# Side-chain replacements in a minibinder against an MPN domain-containing protein

The binder covered a surface formed by one helix and several neighbouring loops of an MPN domain-containing protein from Actinomycetota. This surface combined nonpolar side chains, exposed backbone groups and a few charged residues.

Target sequence: MTSDLTRALQVSASVMNQIGKHAILCYPEEACGLLVGSGATNTVLEFHPTENTAKSARVYTINAREHLIIEREAENAGLEVIGVIHSHTHTEAYPSSTDVAQAPDPTWQYMIVTLKRGVPEPRNFRIINEVITETLIQVS

Starting binder, 63 residues: QRSRFTEEEKRVFRRIVKAASPERAARLRKAFEESEKGDEEAFETLHRAISLFGRYLEWMEAN

This is the structural model for those sequences.
Amino acid sequence: MTSDLTRALQVSASVMNQIGKHAILCYPEEACGLLVGSGATNTVLEFHPTENTAKSARVYTINAREHLIIEREAENAGLEVIGVIHSHTHTEAYPSSTDVAQAPDPTWQYMIVTLKRGVPEPRNFRIINEVITETLIQVS
Amino acid sequence: QRSRFTEEEKRVFRRIVKAASPERAARLRKAFEESEKGDEEAFETLHRAISLFGRYLEWMEAN
Repeated sequence: MTSDLTRALQVSASVMNQIGKHAILCYPEEACGLLVGSGATNTVLEFHPTENTAKSARVYTINAREHLIIEREAENAGLEVIGVIHSHTHTEAYPSSTDVAQAPDPTWQYMIVTLKRGVPEPRNFRIINEVITETLIQVS
Repeated sequence: QRSRFTEEEKRVFRRIVKAASPERAARLRKAFEESEKGDEEAFETLHRAISLFGRYLEWMEAN
């Protein structure tokens, strides 16, 4: 049993709706943003949409200044950046080889939202030493 | 009228543009113009964007 690696990510319906809306509004470009909350409880409390500086349907890059600002604001509020979301406009919600190679932090949650079927469908992953482990998203 | 979009689709498109940043709004309007001139890729992309957002709006109104 791998409960720590497969522990469900807790996300409110409100936050999930914000994430889905952002993915839709960024189409045809990949959306991206940061997940802020508590690593201790594996809970997302805030979604912070960010600019995809790649401006591409196939790859994403988060603005480093936005990342730093959001990280500092989270710390000031007693929270932390616990993960990242990006969208796949036409492929399944699963990390690409590029996603794995460029995963910045093995402690993060990697949420991917696909628009392949015409509605946002999220999946969540951990990426540790290039090993992908899917975790459940518990929506409340 | 020679528009490739229905009146309902145009209403949804205008809401997408209103929700977008100024830079993205400009790109969307340009894509709309290219679609109306016969650009098939622009049309398919916009039609899909309209469909995605339209379904989202229906969901929001139902809930």

All structures and outcomes described here were predictions, with no laboratory measurement of affinity behind them.

In the starting model, the binder's third helix lay across target Lys21, Ile24, Leu25 and Tyr27 and reached the loops bearing target His90 and Gly118. The second helix met the target between Leu25 and Glu29, and the first touched target Leu25. Each candidate was made from, and compared with, the best design up to that point, called the template. All replacements were in the binder.

## p.Ala49Trp and p.Tyr56Trp

The candidate combining p.Ala49Trp and p.Tyr56Trp ranked lower than the starting design. In the third helix, binder Ala49 had rested against target Tyr27, and binder Tyr56 against target Lys21 and Ile24. With both tryptophans present, the binder could not be placed reliably. Crowding was a plausible cause, but neither replacement could be singled out.

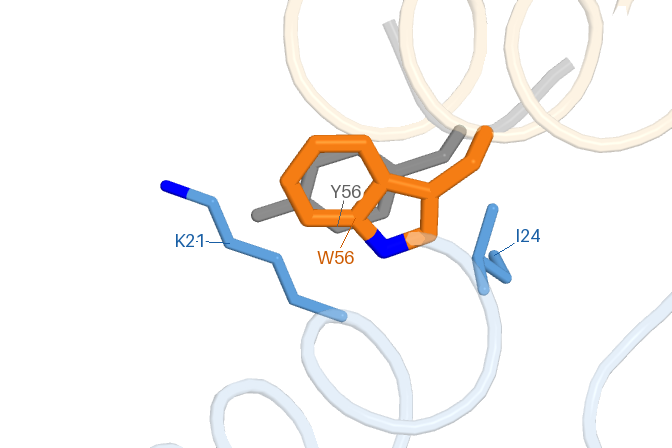
The p.Tyr56Trp replacement near target Lys21 and Ile24, with the old side chain in gray, the new one in orange and target residues in blue. Here and below, any dashes link polar atoms that lie close in one sampled model; the text goes by what most predictions agree on, which may be fewer bonds.

## p.Arg24Ser and p.Phe53Trp

The predicted effect of p.Arg24Ser with p.Phe53Trp was negative. Binder Arg24, in the second helix, had hydrogen-bonded to the backbone of target Leu25 and Tyr27, while binder Phe53, in the third, had covered target Ile24 and Leu25. No dependable arrangement emerged for the candidate. Serine may have been too short to reach that backbone, or tryptophan too bulky for its site.

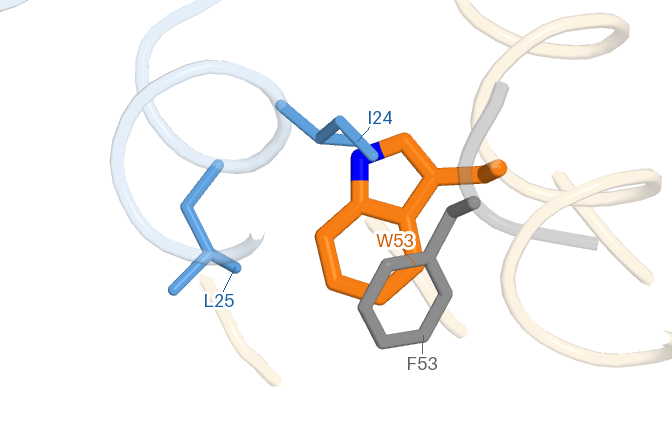
The p.Phe53Trp replacement beside target Ile24 and Leu25.

## p.Arg48Pro and p.Phe53Ile

With p.Arg48Pro and p.Phe53Ile, the modelled interface deteriorated. From the third helix, binder Arg48 had hydrogen-bonded to target Tyr27 and His90 and to the backbone of target Thr89 and Leu115. Proline cannot donate such bonds and tends to disrupt helices, while isoleucine offers less surface than phenylalanine. Either could have contributed, and the candidate's position on the target was uncertain.

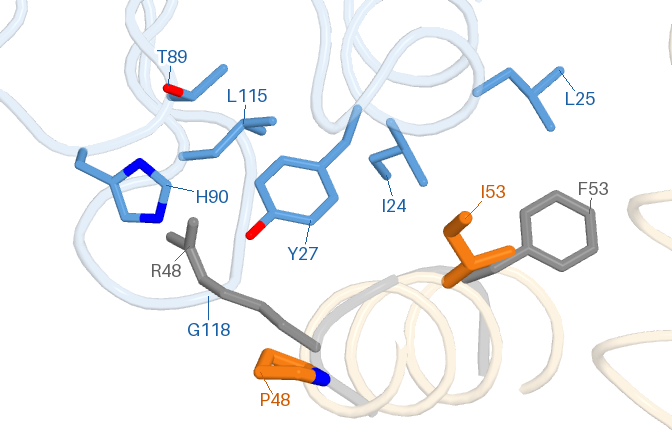
The p.Arg48Pro and p.Phe53Ile replacements, laid onto the template's pose, with target Ile24, Leu25, Tyr27 and His90.

## p.Arg24His and p.Leu28Tyr

Together, p.Arg24His and p.Leu28Tyr had a positive predicted effect, and this candidate became the template. Binder His24 kept the arginine's contact with target Cys26 but not its hydrogen bonds to the backbone of target Leu25 and Tyr27. One helical turn away, where leucine had made no consistent contact, binder Tyr28 took over those bonds and also lay against target Leu25.

Elsewhere, binder Glu23 gained a salt bridge to target Lys55, and binder Arg55 lost its bond to the backbone of target Gly118. Tyrosine's combination of a hydroxyl and a nonpolar ring may have suited the end of the target helix, although neither replacement was tested alone.

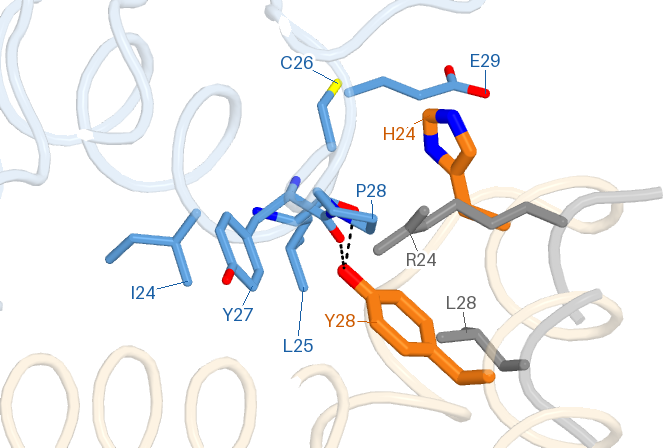
The p.Arg24His and p.Leu28Tyr replacements along the target stretch from Ile24 to Glu29.

## p.Arg55Thr

The p.Arg55Thr candidate ranked lower than the new template. Binder Arg55, in the third helix, had touched target Val119 and hydrogen-bonded to the backbone of target Arg117. Threonine retained only the valine contact. Binder Tyr28 gained a bond to the backbone of target Ile24, and binder Met60 met target Asn17, but these gains apparently did not compensate.

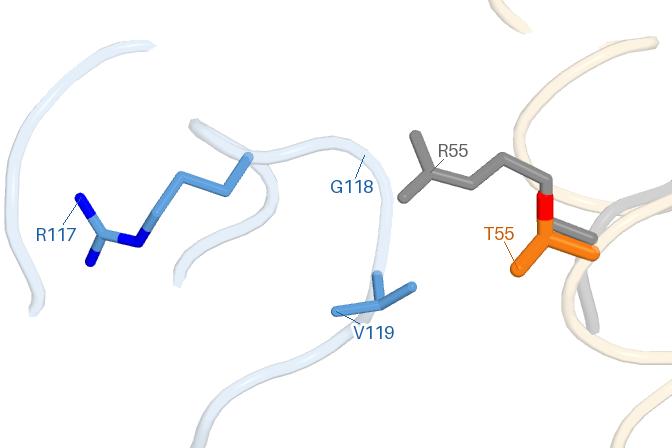
The p.Arg55Thr replacement beside target Arg117, Gly118 and Val119.

## p.Arg27Tyr and p.Arg48Gln

Pairing p.Arg27Tyr with p.Arg48Gln left the ranking essentially unchanged, and the template was retained. Binder Arg27, in the second helix, had formed a salt bridge with target Glu29 and bonded to the backbone of target Cys26 and Tyr27. The tyrosine that replaced it leaned on target Pro28 instead. Binder Gln48 stayed against target Tyr27 without the arginine's hydrogen bonds. The contacts did not explain why these polar losses were tolerated.

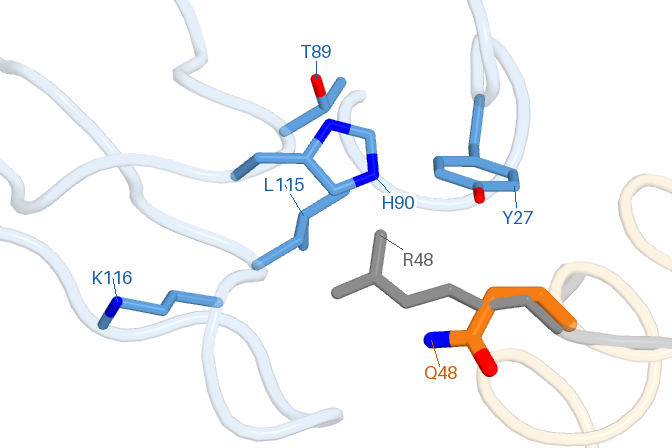
The p.Arg48Gln replacement among target Tyr27, Thr89, His90 and Leu115.

## p.His24Val

The modelled interface deteriorated after p.His24Val. Histidine had sat against target Cys26, whereas valine only grazed target Leu25. Binder Ala19 also lost contact with that leucine, and the salt bridge from binder Arg27 to target Glu29 disappeared. The short, branched side chain may have altered how this side of the binder settled.

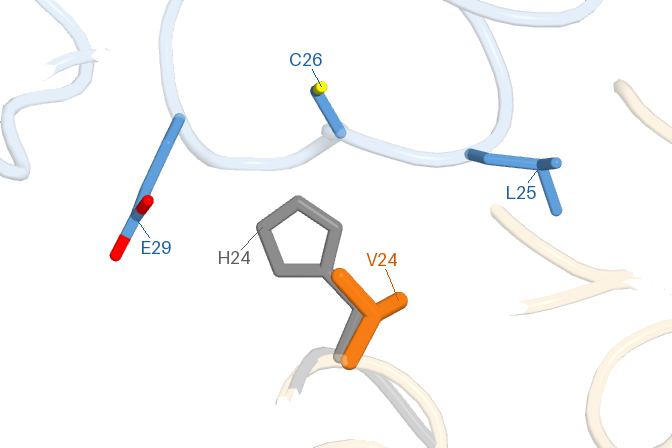
The p.His24Val replacement near target Leu25, Cys26 and Glu29.

## p.Ala49Asn

For p.Ala49Asn, the predicted effect was strongly negative. The methyl group of binder Ala49 had fitted against target Tyr27, and the asparagine candidate had no trustworthy placement. Together with the earlier pair containing p.Ala49Trp, this suggested a tight site suited to a small, nonpolar residue.

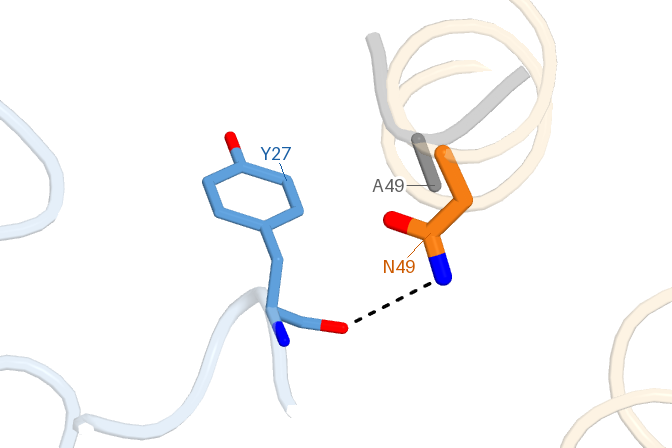
The p.Ala49Asn replacement next to target Tyr27.

## p.Arg48His

The candidate carrying p.Arg48His ranked lower. Histidine remained against target Tyr27 but lost the arginine's hydrogen bonds and its contact with target His90. Shorter reach was a possible reason, though an incomplete one: glutamine had given up the same bonds with little change in rank when accompanied by p.Arg27Tyr.

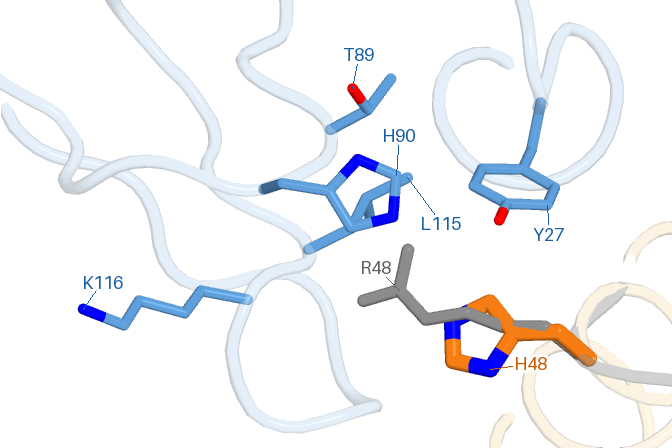
The p.Arg48His replacement among target Tyr27, Thr89, His90 and Leu115.

## p.Tyr56Asp

With p.Tyr56Asp, the modelled interface deteriorated sharply. Binder Tyr56 had lain over target Lys21 and Ile24, and no reliable complex was obtained with aspartate. A short, charged group probably could not replace the ring's nonpolar surface, even with an oppositely charged lysine nearby.

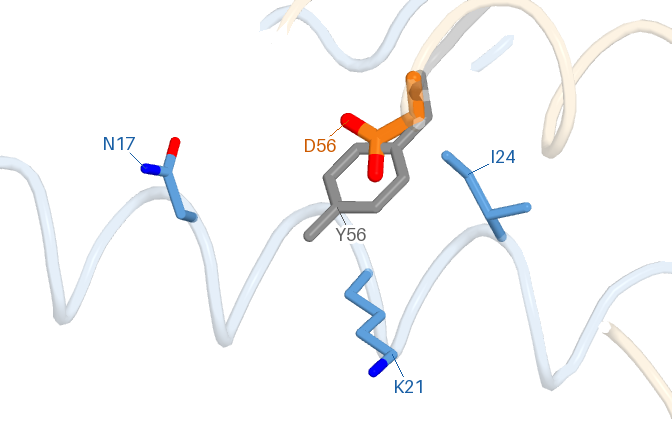
The p.Tyr56Asp replacement facing target Asn17, Lys21 and Ile24.

## p.Leu52Phe

The p.Leu52Phe candidate ranked far lower. Binder Leu52, in the middle of the third helix, had nestled among target Ile24, Tyr27, Leu115 and Gly118. Phenylalanine preserved the nonpolar character, yet left the binder's position unresolved. Its larger, rigid ring presumably did not fit between the target helix and loop.

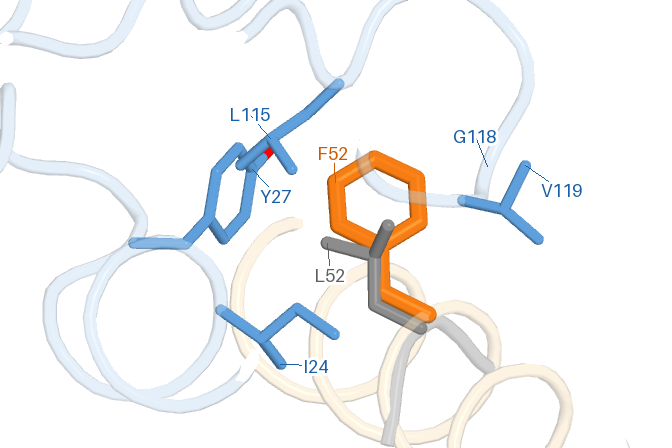
The p.Leu52Phe replacement among target Ile24, Tyr27, Leu115 and Gly118.

## p.Trp59Arg

After p.Trp59Arg, the modelled interface improved greatly, and the replacement was carried into the template. Near the end of the third helix, binder Trp59 had only brushed target Asn17. Arginine lay against target Val119 instead, while binder Arg48 lost its hydrogen bond to target Tyr27. A long, flexible side chain may have suited this edge of the interface, although the contacts alone did not account for so large a gain.

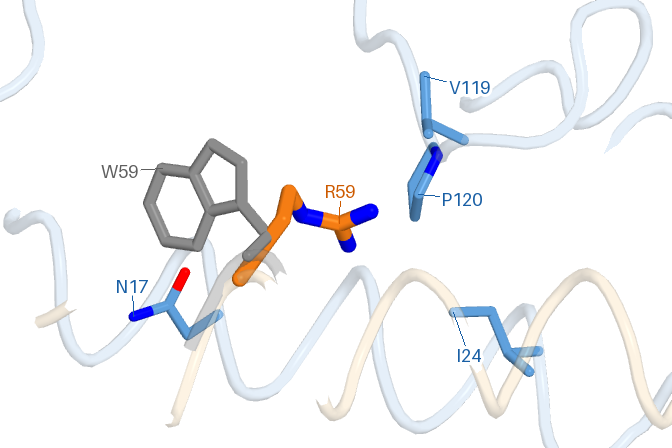
The p.Trp59Arg replacement with target Asn17, Ile24, Val119 and Pro120.

## p.Ile16Ser and p.Ala19Phe

The combination of p.Ile16Ser and p.Ala19Phe had a strongly negative predicted effect. Both positions lay in the first helix. Before and after, binder residue 16 skimmed target Leu25 and binder residue 19 rested on it, so the contacts offered no explanation. Serine might have weakened the binder's own packing, or phenylalanine might have crowded the site.

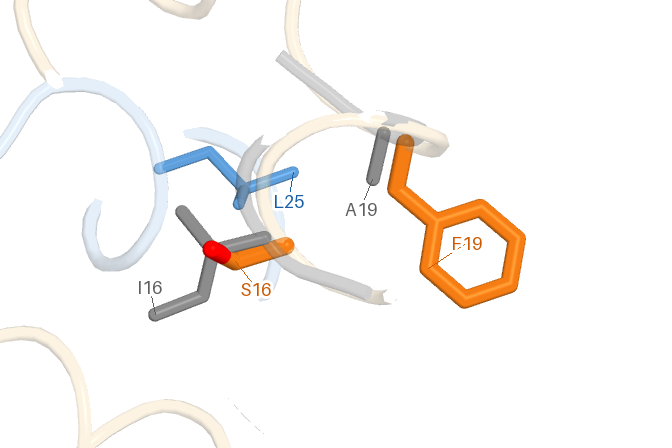
The p.Ala19Phe and p.Ile16Ser replacements near target Leu25.

## p.Phe53Trp

Tested alone, p.Phe53Trp ranked far lower than the template. Tryptophan kept the phenylalanine's contacts with target Ile24 and Leu25 and extended to target Lys21. However, binder Leu52 parted from target Ile24, and binder His24 lost a hydrogen bond that it made to target Glu29 in this template. The larger ring appeared to gain contact at the expense of the fit elsewhere.

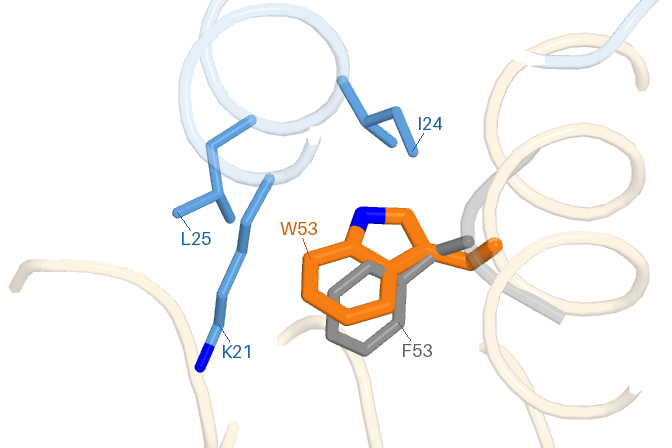
The p.Phe53Trp replacement beside target Lys21, Ile24 and Leu25.

## p.Ile16Leu

The p.Ile16Leu candidate ranked higher and became the template. Like isoleucine, leucine made only marginal contact with target Leu25. Binder Tyr28 gained packing against target Tyr27, while binder His24 lost its hydrogen bond to target Glu29. The benefit was probably indirect, perhaps reflecting leucine's greater preference for helices or a better fit within the binder.

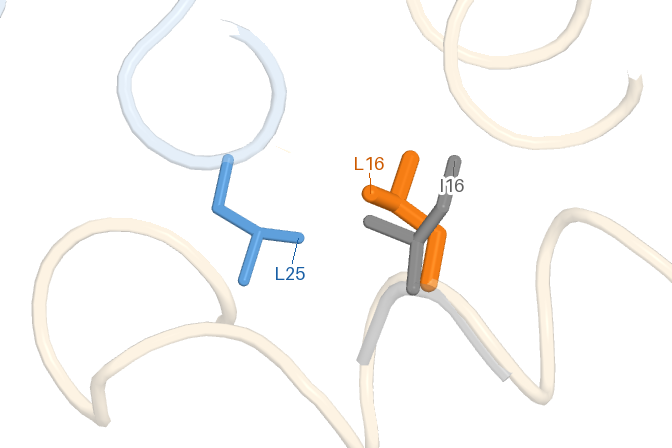
The p.Ile16Leu replacement near target Leu25.

## p.Ala19Asp and p.Leu52Val

With p.Ala19Asp and p.Leu52Val, the modelled interface deteriorated severely. Binder Asp19 stayed on target Leu25 and added a salt bridge to target Lys21. Binder Val52 still reached target Ile24 and Gly118, but no longer target Tyr27 or Leu115. Packing was also lost between binder Arg48 and target His90, and between binder Arg55 and target Gly118. These losses plausibly outweighed the salt bridge, although the two replacements were not separated.

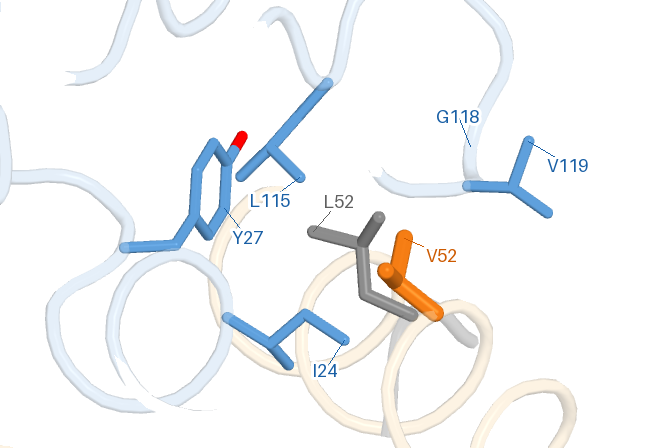
The p.Leu52Val replacement among target Ile24, Tyr27, Leu115 and Gly118.

## The resulting design and the target's preferences

The best design overall carried p.Ile16Leu, p.Arg24His, p.Leu28Tyr and p.Trp59Arg. It ranked far higher than the start, and its interface was predicted with confidence.

Final binder sequence: QRSRFTEEEKRVFRRLVKAASPEHAARYRKAFEESEKGDEEAFETLHRAISLFGRYLERMEAN

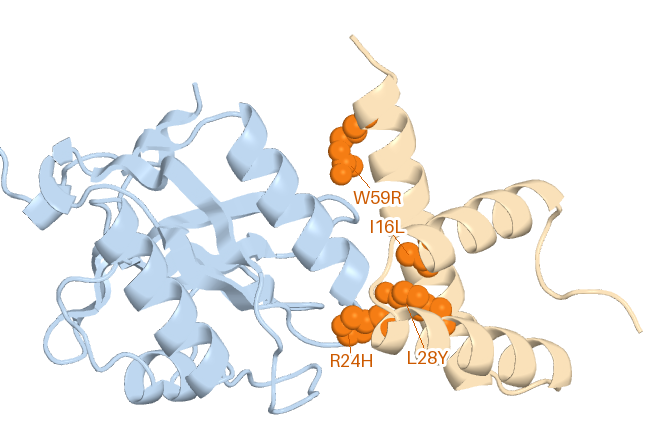
The whole final complex, with the target in pale blue, the binder in pale orange and side chains that differ from the start as orange spheres.

The predictions favored a closely fitted nonpolar face on the binder's third helix. This comprised a small Ala49 against target Tyr27, Leu52 between the target helix and loop, Phe53 over target Ile24 and Leu25, and an aromatic Tyr56 over target Lys21 and Ile24. They disfavored asparagine at binder position 49, aspartate at 56 and extra bulk at 52 or 53. Proline at 48, valine at 52, serine at 16 and larger residues at 19 appeared only in lower-ranked pairs, so the evidence against each was less direct.

Around that face, the models favored long polar side chains reaching the target loops. Arginine ranked above histidine at binder position 48, threonine at 55 and tryptophan at 59, although the arginines at 27 and 48 could be replaced together by tyrosine and glutamine with little change. In the binder's first helix, leucine was preferred to isoleucine at position 16. In the second, the predictions favored histidine over valine at 24, paired with a tyrosine at 28 that hydrogen-bonded to the backbone at the end of the target helix.